Q: The target is a UPAR/Ly6 domain-containing protein from placental mammals: MSLLFLLGIASLVWTSNGEFQKRLTEPTVFCYECTRYHLGLCYDGMRTCNLGNQQSCATENIYVLTVKGRSAYYYSKLSCMTNCEDGNILTFELRRELICCKHNNYCNIPIGS

The starting design is a 70-residue minibinder: GPNYIRLKSLEEFEAAQQIYLAKMDGYFALLDEGGMNPREVFELVAEDEEAQYYLQLLEDYYDRVIAPQD

Modelled complex:
Amino acid sequence: MSLLFLLGIASLVWTSNGEFQKRLTEPTVFCYECTRYHLGLCYDGMRTCNLGNQQSCATENIYVLTVKGRSAYYYSKLSCMTNCEDGNILTFELRRELICCKHNNYCNIPIGS
Amino acid sequence: GPNYIRLKSLEEFEAAQQIYLAKMDGYFALLDEGGMNPREVFELVAEDEEAQYYLQLLEDYYDRVIAPQD
Repeated sequence: MSLLFLLGIASLVWTSNGEFQKRLTEPTVFCYECTRYHLGLCYDGMRTCNLGNQQSCATENIYVLTVKGRSAYYYSKLSCMTNCEDGNILTFELRRELICCKHNNYCNIPIGS
Repeated sequence: GPNYIRLKSLEEFEAAQQIYLAKMDGYFALLDEGGMNPREVFELVAEDEEAQYYLQLLEDYYDRVIAPQD
């Protein structure tokens, strides 16, 4: 038995075992996917996506900014989003509220419609 | 269309959803294909009496029946 053969076997076991255990112990999180959602209805048909690396389930609540500066809810977008960060993005006409979660399957349900 | 005062079943809710969805497809086409401003589309929907009638029926049923199960 050459030293190179023993080193090759050890390397294969180490790599395979680590990757195998990671796949067995990491849950796959599923999210809702919908371009426009309101009142329990996805206008384009509710779908699902599963989280990849650095993704979270995302709810993006879209509000229209009125002339008097009030915001009125419009609809939500649901997705699997890479590098999702909670926050608000303001434009002249819209406020887009981003809410991220990855703790439970389908956690990106819009609240308080 | 149907003359609802209040939606009383999931079947009626789903029927009203289909009517409302058909109107909203038209408005979303103005946004997506017509290049209309999102605020202008929102205001057109707000002024559409039939769309608002179905929306109010759907919101009422959702708040009474669907939302409490969350």

How does it sit on the target?

A: Every structure and outcome here comes from prediction, not measurement. On binder helix 1, Q17 and L21 lie against target L41, M24 and F28 meet target Y43, and D32 forms a salt bridge with target R36. In the following loop, N37 hydrogen-bonds to target E93. Helix 2 sets P38, R39 and F42 on a largely hydrophobic patch of target V64, V67, A72, Y74 and L94. On helix 3, E59 and Y62 rest against target L39.

Q: What does P38F/R39L do to the binder?

A: It is predicted to be damaging relative to the parent, the best design so far, which here is the start. P38 originally touches target L94, and R39 lies along target V64 and V67. The variant has no reliable pose, so hydrophobic replacements do not automatically suit a hydrophobic patch.

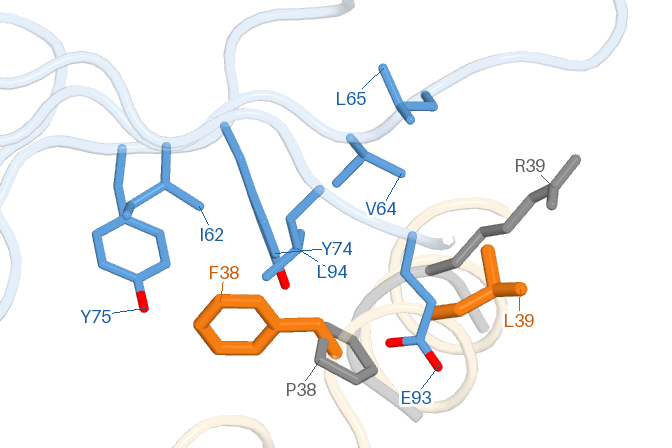
P38F/R39L is shown near target V64, Y74 and L94, with old side chains gray, new ones orange and target residues blue. The close-ups each come from a single predicted structure, whose polar contacts are dashed; the discussion ignores those that don't recur across predictions.

Q: And R39S/L55V?

A: This step is also predicted to be damaging. Serine lacks the long chain that R39 lays against the target valines, while L55 only grazes target H38 and L39. The variant cannot be placed with confidence, and neither replacement can be singled out.

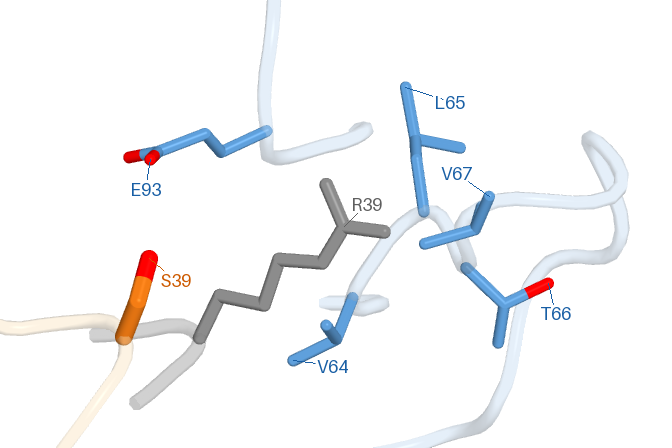
R39S is laid onto the parent's pose beside target V64 and V67.

Q: How does A46E fare?

A: It is predicted to be tolerated, ranking about level with the parent, which stays. Neither alanine nor glutamate at this helix 2 position keeps steady contact with the target, which probably explains the indifference.

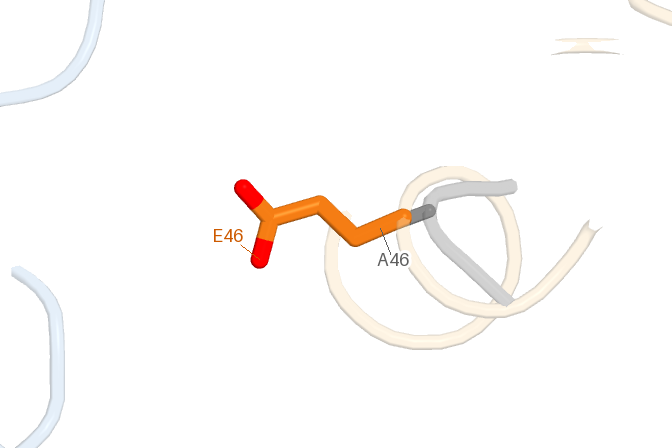
A46E is shown with no target residue close enough to draw.

Q: What about V41L/L55F/Y62H?

A: The prediction is that they are damaging together. In the parent, V41 and L55 only brush the target, whereas Y62 leans on target L39 and S113. Histidine offers a smaller, more polar ring, but without a dependable pose its share is unknown.

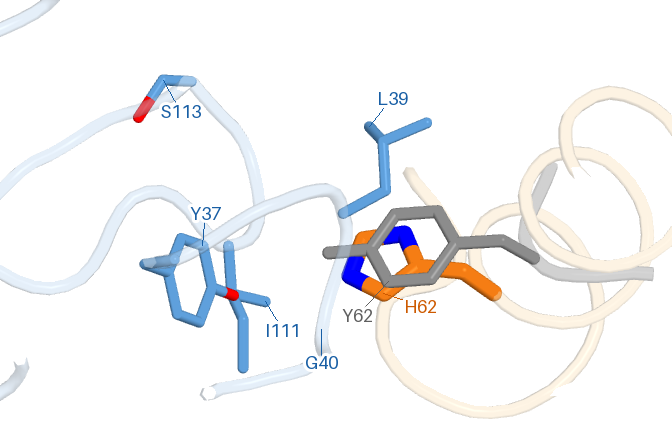
Y62H appears near target L39, G40 and S113.

Q: What happens with E59L alone?

A: It is predicted to be severely damaging. E59 sits against target L39, so leucine might seem a natural partner, yet no convincing complex emerges. Glutamate's charge or shape may matter in a way this contact doesn't reveal.

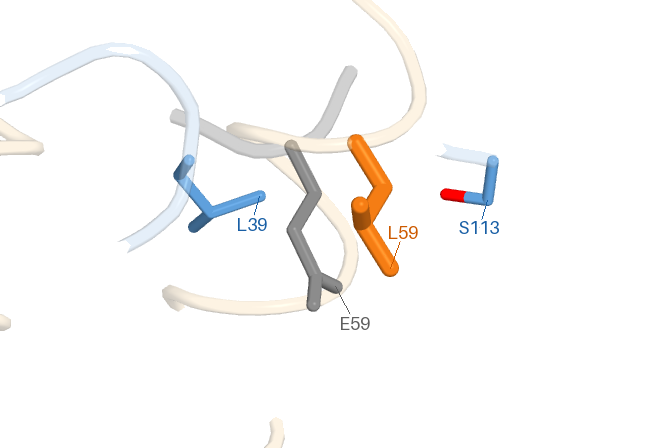
E59L is shown with target L39 and S113.

Q: And Q17Y/R39Y/Y62V?

A: That combination is expected to be very damaging. It alters a contact on every helix: Q17 with target L41, R39 with the target valines, and Y62 with target L39 and S113. The binder's placement becomes uncertain, and the blame cannot be divided.

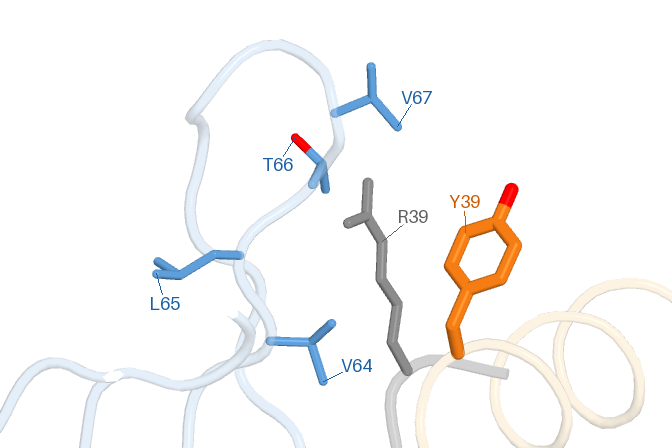
R39Y is overlaid on the parent's pose near target V64 and V67.

Q: What comes of Q17M/F28M/F42W?

A: The predictions mark it as highly damaging. The parent's F28 lies against target R36 and Y43, and its F42 against target V64, A72 and Y74. Removing one ring and enlarging the other may spoil the fit, though there is no trustworthy pose to check, and Q17M could contribute.

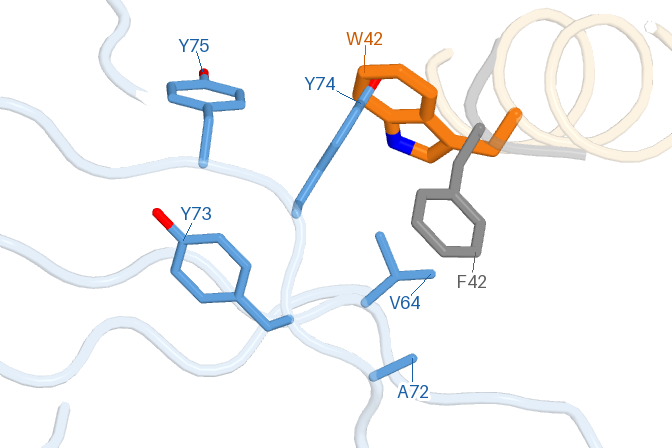
F42W is laid onto the parent's pose by target V64, A72 and Y74.

Q: What does R39P do by itself?

A: It is predicted to be damaging. Proline cannot reach along target V64 and V67 as arginine does, and it constrains the backbone right after binder P38. Either could explain why the variant finds no clear position.

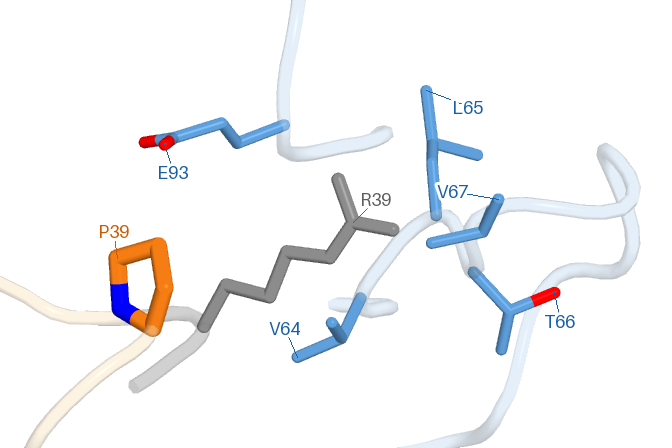
R39P is superimposed on the parent's pose near target V64, L65 and V67.

Q: And its neighbour, with P38D?

A: This replacement is predicted to be strongly advantageous, and the variant becomes the parent. Where proline touches only target L94, aspartate keeps that contact and also meets target Y74, forming a hydrogen bond. A carboxylate is a good acceptor for a tyrosine hydroxyl, which plausibly explains the gain. Elsewhere, binder Y20 settles against target Y43.

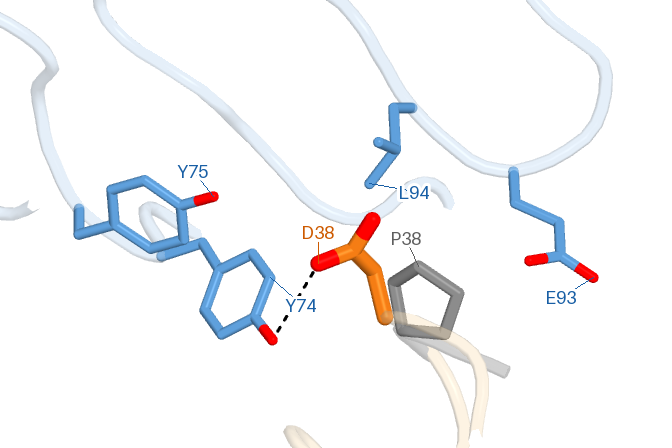
P38D is shown beside target Y74 and L94.

Q: On that parent, what does E59W do?

A: It is predicted to be severely damaging. Glutamate's contact with target L39 gives way to an unresolved arrangement. Leucine and tryptophan both fare badly here, suggesting that hydrophobic bulk cannot substitute for what glutamate supplies.

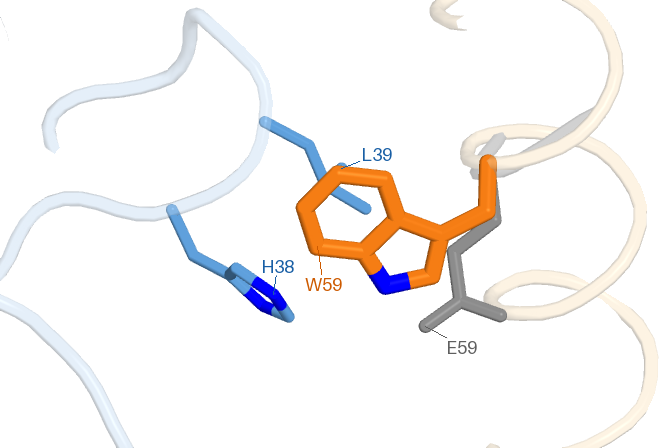
E59W is laid onto the parent's pose beside target H38 and L39.

Q: How about D32P/N37S/F42L?

A: The step is computed to be damaging, and the binder adopts a different pose. P32 loses the salt bridge to target R36, and S37 loses asparagine's faint contact with target E93. L42 meets target L65 and E93 instead of phenylalanine's patch. Proline may also disturb helix 1, but the causes are entangled.

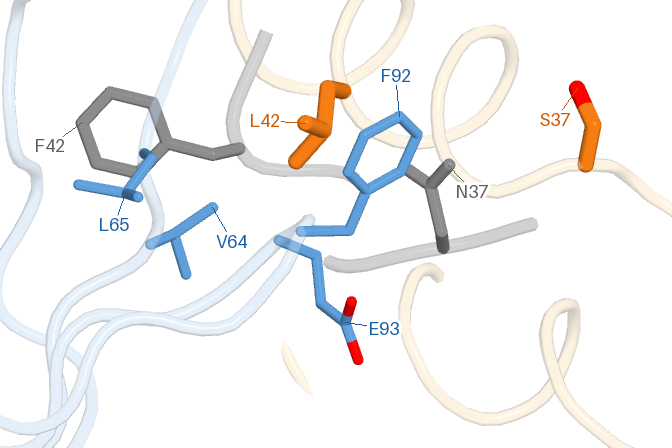
F42L/N37S is shown near target L65 and E93, with the old binder laid onto the new pose.

Q: What about L31E/N37S/D38P?

A: Together they are predicted to be advantageous, and all three carry forward. L31 only skims target R36 and Y74, but E31 makes a salt bridge with the first and a hydrogen bond with the second. S37 hydrogen-bonds to target E93. The restored P38 keeps target L94 and gives up the bond to Y74. E31 may take over that role from D38, though no variant isolates it.

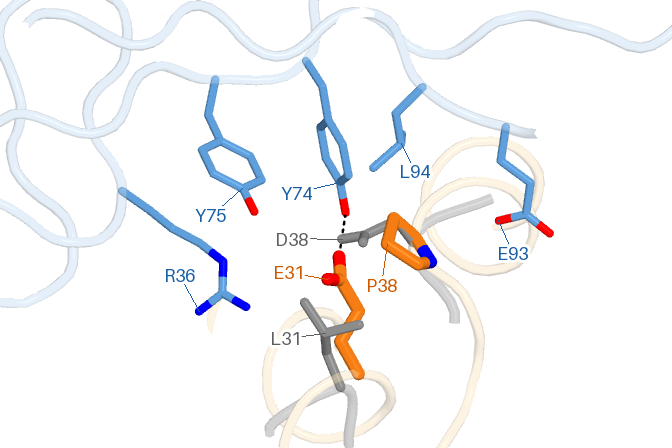
D38P/L31E appears with target R36, Y74 and L94.

Q: And D32I/F42L?

A: This pair is predicted to be damaging. I32 still touches target R36 but cannot pair with its charge, while L42 keeps phenylalanine's three partners. Binder E31, P38 and V41 gain packing against target Y74, and binder Y20 leaves target Y43. The lost salt bridge is a plausible cost, although the smaller leucine may matter too.

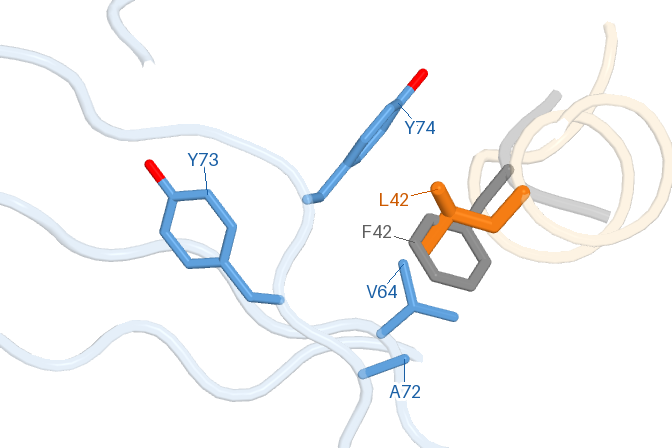
F42L is shown against target V64, A72 and Y74.

Q: What follows from D32Y/R39P/Y62E?

A: A heavily damaging effect is predicted. The step removes the acid that pairs with target R36, the ring resting on target L39, and an arginine that in this parent meets target V64 and E93 and hydrogen-bonds to the backbone of target L65. No credible pose remains.

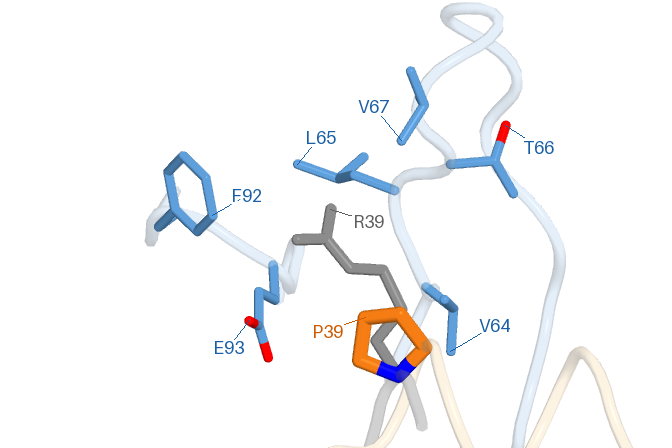
R39P appears near target V64, L65 and E93.

Q: How does L21A/F28Y/L55Y compare?

A: It is expected to be damaging. A21 keeps target Y43 but no longer reaches target L41. Y28 retains the ring's contacts with target R36, Y43 and Y74, Y55 presses on target H38 and L39, and binder L58 gains L39 too. The shortened side chain or a poorly suited tyrosine may outweigh that added contact.

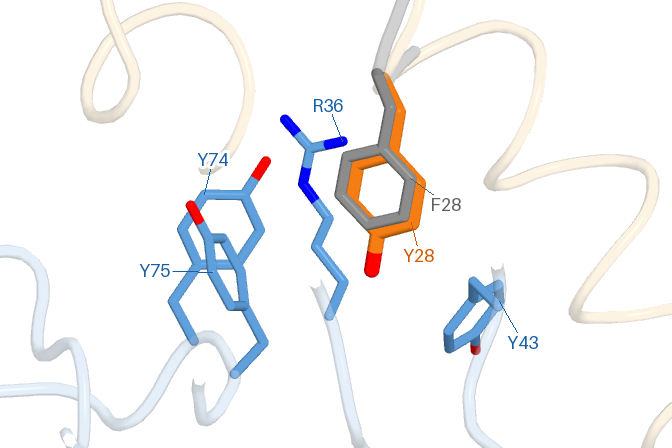
F28Y is shown among target R36, Y43, Y74 and Y75.

Q: What about L21K/D70Q?

A: The pair is predicted to be advantageous and gives the new parent. K21 keeps leucine's contacts with target L41 and Y43, as lysine's long hydrocarbon stem allows. At the binder's tail, Q70 lightly touches target I109 and P110, where aspartate has no lasting contact. Binder Y20 loses target Y43. These small shifts don't clearly explain the gain.

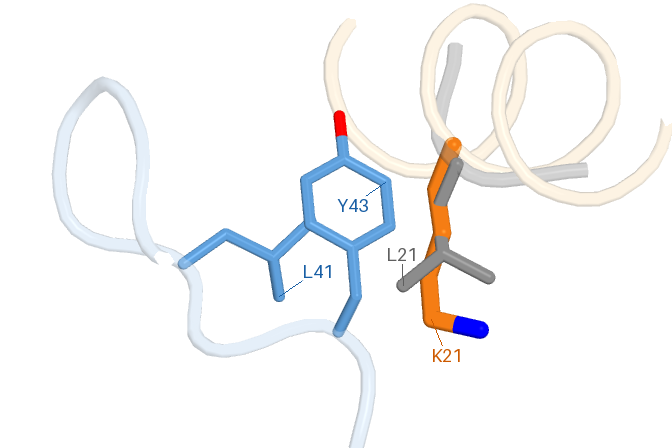
L21K is shown beside target L41 and Y43.

Q: And F28Q/E31Y?

A: It is predicted to be very damaging. The parent's F28 nestles among target R36, Y43, Y74 and Y75, while its E31 bonds to R36 and Y74. Losing both ring and charge probably dismantles this cluster, and the variant has no well-defined placement.

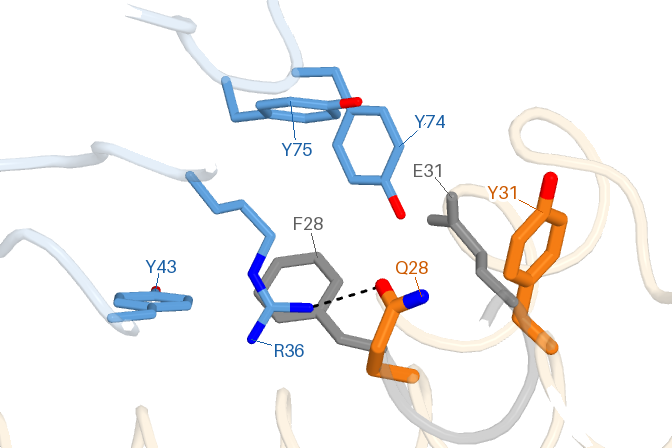
F28Q/E31Y appears with target R36, Y43, Y74 and Y75.

Q: What does Q17K/L55Y/Y62G do?

A: Predictions rate it as severely damaging. K17 still meets target L41 but loses glutamine's hydrogen bond to the backbone of target L39. G62 gives up tyrosine's contacts with target L39 and G112, and binder E59 also leaves L39. Binder Y55 and Y20 gain packing on that leucine, apparently without compensating. Glycine may also loosen helix 3.

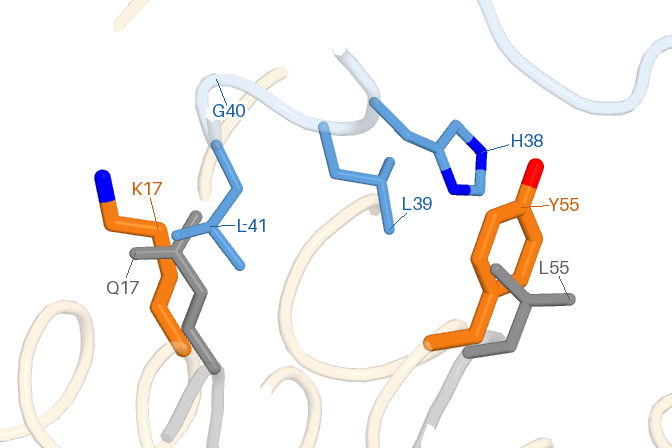
Q17K/L55Y is shown near target H38, L39 and L41.

Q: And S37E/P38L/F42M?

A: This step is predicted to be highly damaging. E37 loses serine's hydrogen bond to target E93, and the two acids may repel. L38 adds target V64 and Y74 to proline's contact with L94, while M42 keeps those two but loses target A72. The individual costs cannot be separated.

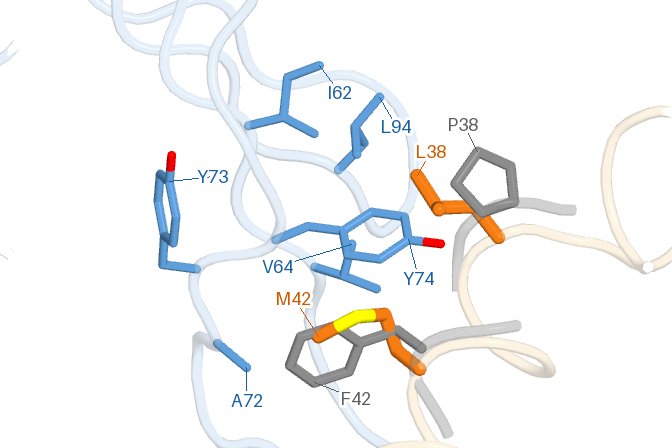
F42M/P38L is shown with target V64, A72, Y74 and L94.

Q: Which design ranks best overall?

A: It is the one carrying L21K/L31E/N37S/D70Q relative to the start: GPNYIRLKSLEEFEAAQQIYKAKMDGYFALEDEGGMSPREVFELVAEDEEAQYYLQLLEDYYDRVIAPQQ

It ranks far above the start in predicted binding, and its modelled interface is confident.

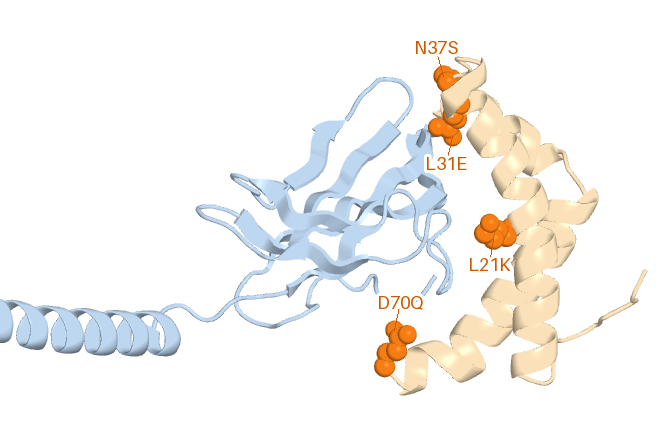
The whole final complex has the target pale blue, the binder pale orange and side chains that differ from the start as orange spheres.

Q: What does this target want from a binder?

A: The predictions favor aromatic packing bordered by well-placed polar groups. Binder F28 sits among target R36, Y43, Y74 and Y75, and binder F42 covers target V64, A72 and Y74. Acids at binder positions 31 and 32 pair with target R36, and an acid at 31 or 38 that hydrogen-bonds to target Y74 features in every improved design.

Around that core, they favor a small polar S37 facing target E93, P38 or D38 by target L94, and a long R39 along target V64. Binder Q17, E59 and Y62 surround target L39, while position 21 seems to need enough length to reach target L41, as leucine and lysine have.

They disfavor leucine or tryptophan at binder position 59 and proline at 39, each damaging alone. Variants that replace F28, D32, F42 or Y62 also rank lower, though always with other replacements present. Extra contact is an unreliable guide, since several variants gain some and still fall behind their parent.